The target is a type II toxin-antitoxin system PemK/MazF family toxin from Cytophagales.

Target sequence: MKKGDILQVQFSFTNQQGSKRRPALVLAVEAPDITVAFITGNLALAQPHDVVLQPNTLNRLSKASLVRVLKLATLDPSQLSGRIGELTDAELVQVNEGLKKGLQF

Starting binder, the first template: RYTDEEIVDVFLDVVIENGFLPPNADGDAVYRALLRVAREYSRDELREELRALVRSNPQYFKVDSDRELEILLDAFEEELQ

All structures and binding changes here are computed predictions, not laboratory measurements.

## Candidate 1

Problem: In what direction, if any, would L12N, D64S and R67G move binding?

Solution: Downward, by prediction. In the template, Leu12 rests against target Phe13 and Lys20, Asp64 pairs with target Lys71, and Arg67 hydrogen-bonds to the backbone of target Ala44. Losing a hydrophobic side chain and two charges could undo all three interactions, but the candidate cannot be placed reliably.

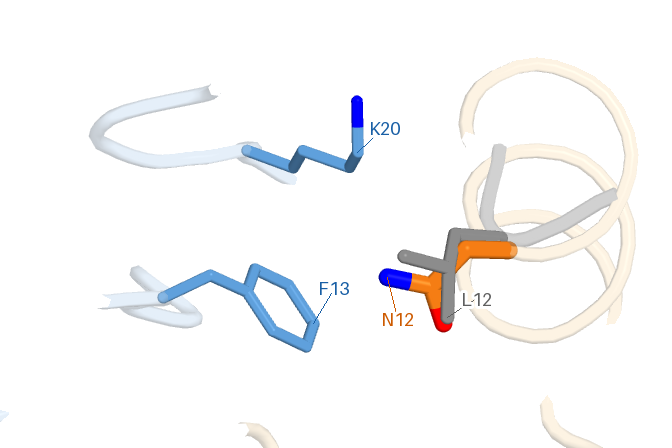
L12N overlaid on the template's pose, with the old side chain gray, the new one orange, and target Phe13 and Lys20 blue. These views use one predicted model apiece and draw its polar contacts as dashes; the text goes by what most predictions agree on, which may be fewer bonds.

## Candidate 2

Problem: The G27I, Y31S candidate and the template bind about equally. True or false?

Solution: True, as modelled, so the template stays. Binder Gly27 grazes target Phe13, while binder Tyr31 packs against and hydrogen-bonds to target Asn15. The candidate's pose is uncertain, leaving the tie unexplained.

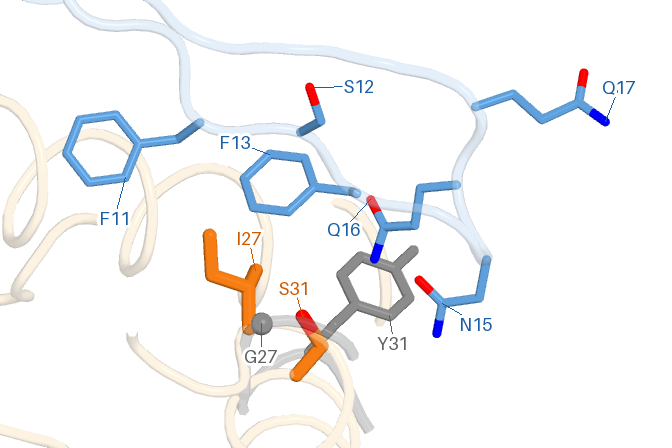
G27I and Y31S, with target residues including Phe11, Phe13 and Asn15.

## Candidate 3

Problem: Any binding benefit from F20L, G27K and K62M?

Solution: Yes, a predicted benefit, and this becomes the template. Binder Lys27 lies against target Phe11 and Phe13, where glycine offers little. Binder Met62 packs against target Phe38 and Lys71 and adds a backbone hydrogen bond to the latter, which Lys62 only skims. Binder Leu20 gives up phenylalanine's contact with target Leu45. Covering more aromatic surface plausibly helps, though no replacement is tested alone.

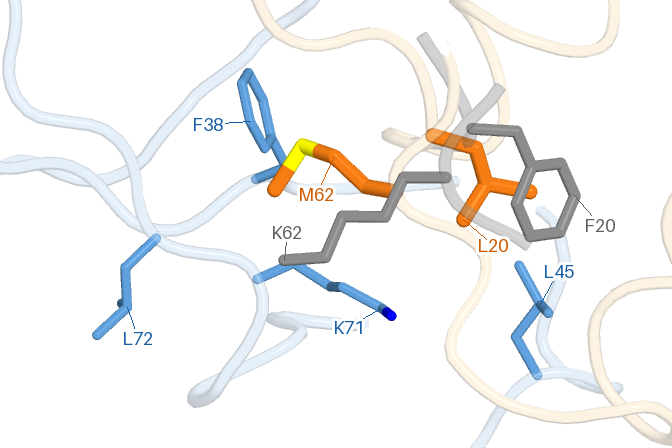
K62M and F20L, with target Phe38, Leu45 and Lys71.

## Candidate 4

Problem: Which way, if at all, would E17D and N18D shift binding?

Solution: Upward, in the prediction, and both carry forward. Binder Asp17 keeps glutamate's packing against target Arg22 and its backbone hydrogen bond to target Thr40, and adds a salt bridge with that arginine. Binder Asp18, like asparagine, contacts target Asn42 and Leu45. The shorter acid at position 17 may place its charge better, but the two contributions cannot be separated.

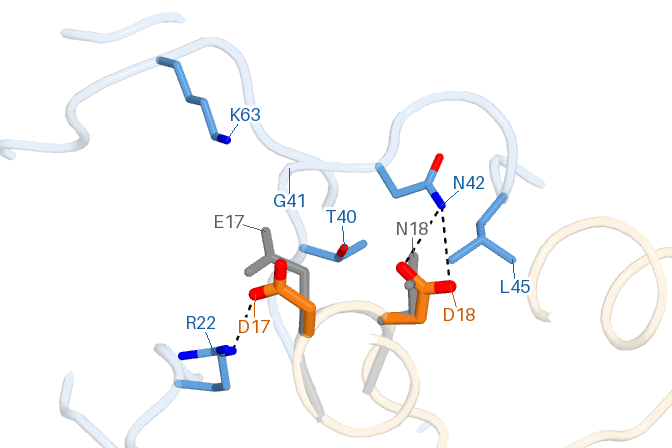
N18D and E17D, with target Arg22, Thr40, Asn42 and Leu45.

## Candidate 5

Problem: D13S with N24H leaves binding about the same. True or false?

Solution: False; predicted binding is weaker. Binder Ser13 offers target Lys20 a hydrogen bond in place of aspartate's salt bridge and packing. Binder His24 keeps asparagine's hydrogen bond to the backbone of target Thr74 but loses the one to target Gln79. This candidate alone cannot show which loss matters.

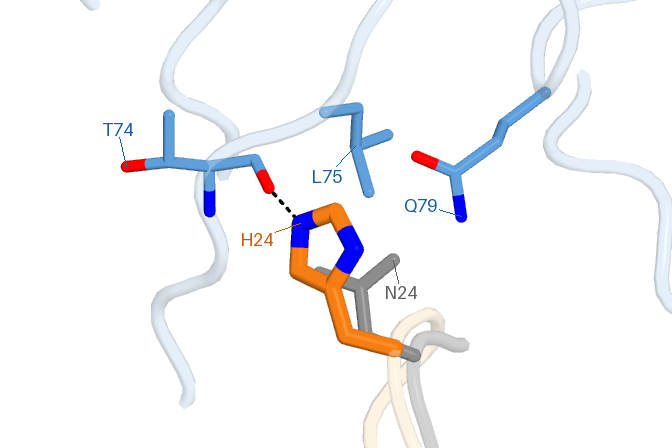
N24H, with target Thr74, Leu75 and Gln79.

## Candidate 6

Problem: Any binding benefit from D13S alone?

Solution: None; it is a predicted liability. Again the salt bridge to target Lys20 becomes a hydrogen bond, while binder Asp17 pairs with that lysine and stops packing against target Arg22. This template seems to need the charge at position 13, so D13S could account for the previous decline.

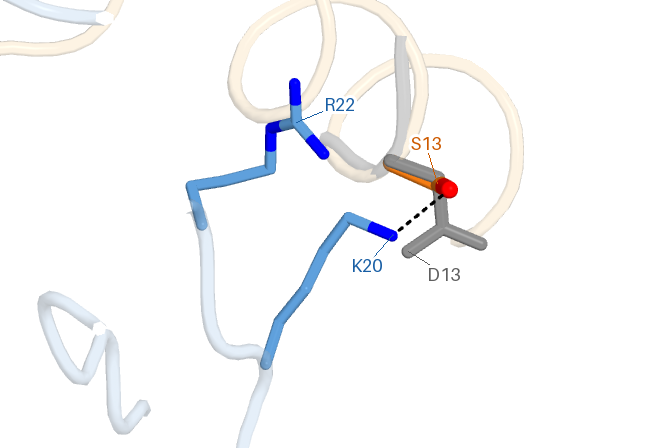
D13S, with target Lys20 and Arg22.

## Candidate 7

Problem: In what direction, if any, would D13N and I16A move binding?

Solution: Sharply downward, as computed. Ile16, in the binder's first helix, nestles among target Phe11, Phe13, Lys20 and Arg22; alanine makes only a backbone hydrogen bond to the arginine. Binder Asn13 still touches target Lys20 but cannot form a salt bridge. The binder's second helix also sheds contacts. Lost hydrophobic bulk probably compounds the lost charge.

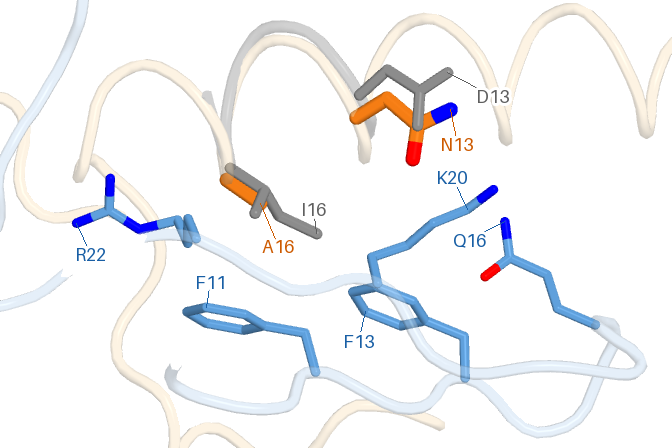
I16A and D13N, with target Phe11, Phe13, Lys20 and Arg22.

## Candidate 8

Problem: A candidate with D17S, R32K and E68P binds about as well as the template. True or false?

Solution: False; it is expected to bind far worse, and its placement is unreliable. In the template, Asp17 pairs with target Arg22, Glu68 pairs with target Arg68 and Lys71, and Arg32 merely brushes target Asn15. Removing both acids is a likely cause, and proline may also distort the binder's fourth helix.

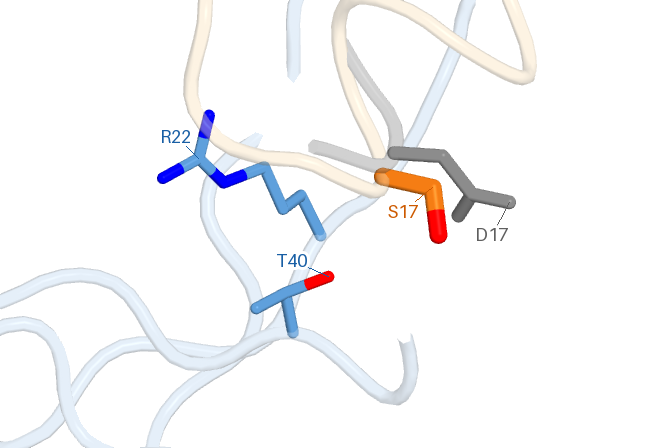
D17S, with target Arg22 and Thr40.

## Candidate 9

Problem: Does binding gain anything from R32Y and E68R?

Solution: No, the pair is a severe predicted liability. Binder Arg32 has little contact to lose, whereas binder Glu68 leans on target Leu45 and pairs with target Arg68 and Lys71. An arginine there would presumably repel those positive partners, though no dependable pose confirms it.

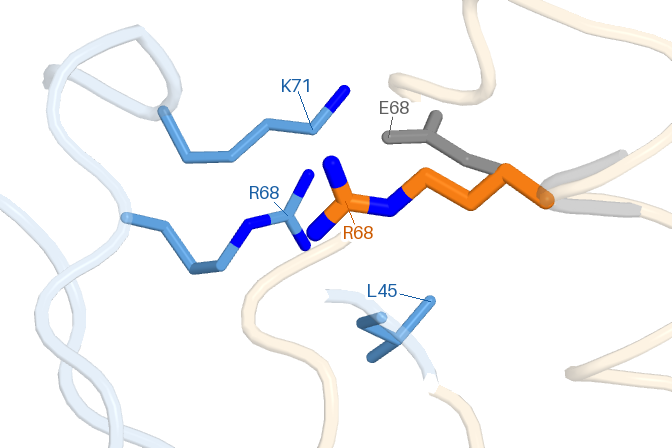
E68R overlaid on the template's pose, with target Leu45, Arg68 and Lys71.

## Candidate 10

Problem: Which way, if at all, would D17Q move binding?

Solution: Downward, by prediction. Binder Gln17 retains the backbone hydrogen bond to target Thr40 but loses both packing and the salt bridge with target Arg22. This isolated replacement suggests that a short acid suits the site better than a longer, neutral amide.

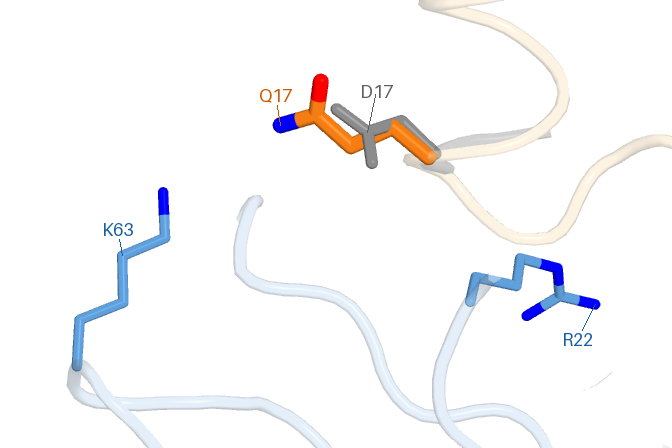
D17Q, with target Arg22 and Lys63.

## Candidate 11

Problem: The Y2K, L21F candidate and the template bind about equally. True or false?

Solution: False; modelled binding improves, and this is the new template. Leu21, in a binder loop, packs only against target Phe11, while phenylalanine reaches target Phe13 too. Binder position 2 has no lasting target contact with either side chain. Broader aromatic packing is the likelier explanation, although the replacements come together.

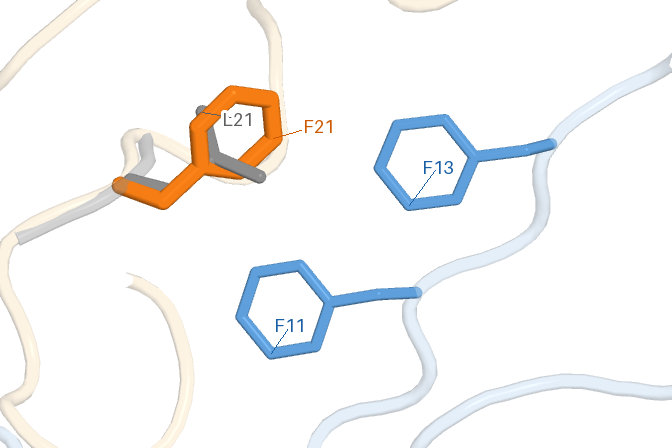
L21F, with target Phe11 and Phe13.

## Candidate 12

Problem: Any binding benefit from V10I, N24H and V63I?

Solution: None; computed binding falls. Binder His24 again lacks asparagine's hydrogen bond to target Gln79. Neither binder valine engages the target steadily, and of the isoleucines only Ile63 grazes it, at target Lys71. The lost bond or the extra bulk within the binder could be responsible.

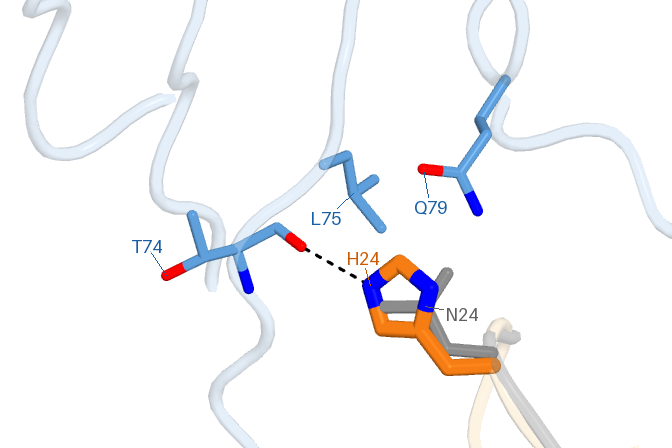
N24H beside target Thr74, Leu75 and Gln79.

## Candidate 13

Problem: In what direction, if any, would P22N move binding?

Solution: Upward, as predicted, and the replacement joins the template. Binder Pro22 only brushes target Phe11, and asparagine makes no steady contact. However, neighboring Pro23 gains a backbone hydrogen bond to target Gln79. Removing a rigid proline may let the loop settle more favorably.

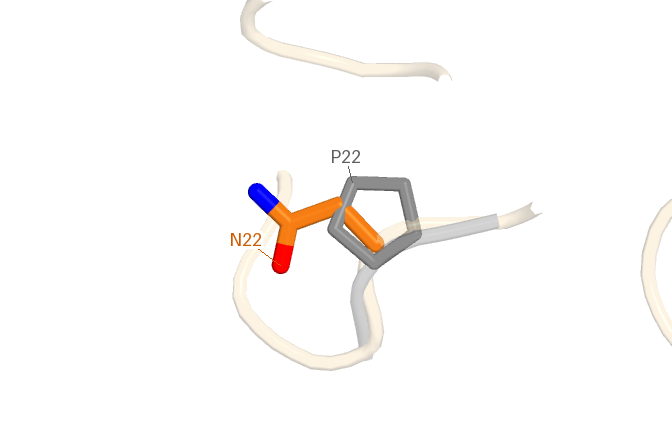
P22N, with no target residue near enough to draw.

## Candidate 14

Problem: On the current template, D13S leaves binding about the same. True or false?

Solution: True, in the prediction, and the template keeps Asp13. Serine gives up the salt bridge with target Lys20 and only skims that residue and target Arg22. These contacts do not explain the difference from candidate 6; perhaps the replacements adopted since then make this charge less necessary.

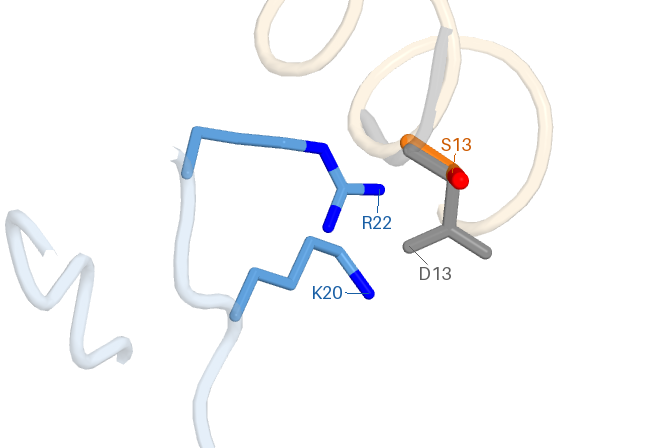
D13S beside target Lys20 and Arg22.

## Candidate 15

Problem: Any binding benefit from P23I, N24G and K27G?

Solution: None; predicted binding drops steeply. Binder Pro23 fits against target Phe11, Phe38, Ala73 and Leu75. Isoleucine keeps only the first and last, and loses the backbone bond to target Gln79. Binder Gly24 forfeits hydrogen bonds to target Thr74 and Gln79, while Gly27 surrenders most contact with target Phe11 and Phe13. Together these losses probably loosen the whole patch.

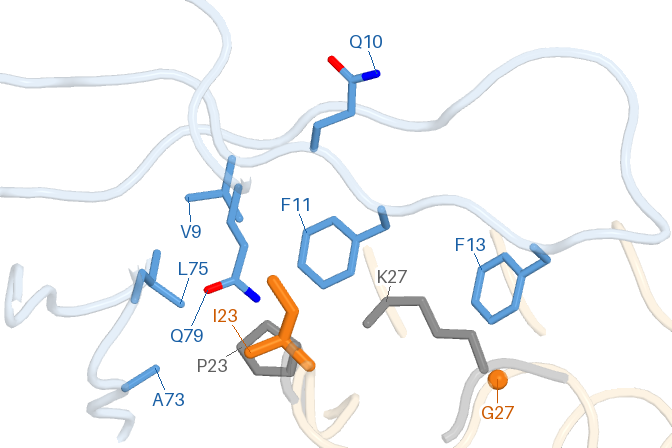
P23I and K27G, with target Phe11, Phe13, Ala73, Leu75 and Gln79.

## Candidate 16

Problem: Which way, if at all, would N24H and R43E shift binding?

Solution: Neither; modelled binding stays put, as does the template. Binder His24 keeps the bond to target Thr74 and loses the one to target Gln79, while binder position 43 makes no steady contact before or after. The lost bond thus looks dispensable here, unless R43E compensates indirectly.

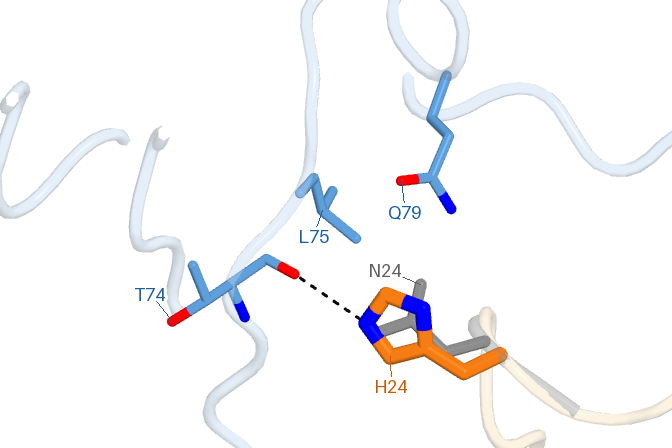
N24H near target Thr74, Leu75 and Gln79.

## What the predictions favor

The best design is candidate 13, carrying Y2K, E17D, N18D, F20L, L21F, P22N, G27K and K62M. It is predicted to bind far better than the start, with a confidently modelled interface.

Final sequence: RKTDEEIVDVFLDVVIDDGLFNPNADKDAVYRALLRVAREYSRDELREELRALVRSNPQYFMVDSDRELEILLDAFEEELQ

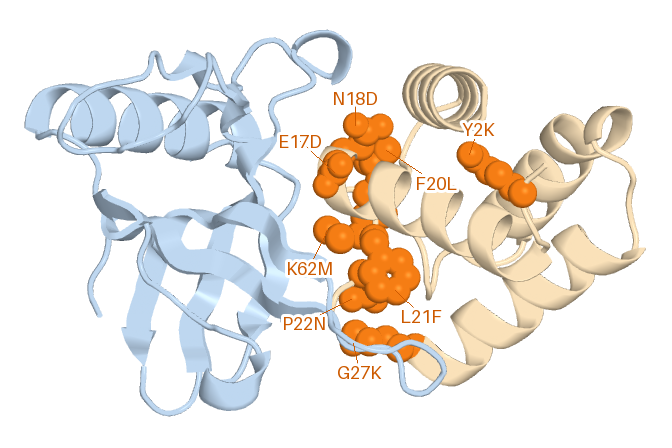
The final complex, with the target pale blue, the binder pale orange and side chains that differ from the start as orange spheres.

The predictions favor nonpolar cover for target Phe11, Phe13 and Phe38. The binder supplies it with branched Ile16, aromatic Phe21, compact Pro23 and the long side chains of Lys27 and Met62. At binder position 22, asparagine is preferred to proline, apparently through loop shape.

They also favor acids facing the target's positive residues: binder Glu68 near target Arg68 and Lys71, and binder Asp17 near target Arg22, although that last salt bridge is absent from the final model. Binder Asp13, opposite target Lys20, helps in one template and is dispensable in a later one.

Avoid glutamine at binder position 17. Combined replacements also warn against shrinking Ile16, putting proline or a positive charge at position 68, and stripping the contacts of positions 23, 24 and 27 together, since each accompanies a large predicted loss of binding.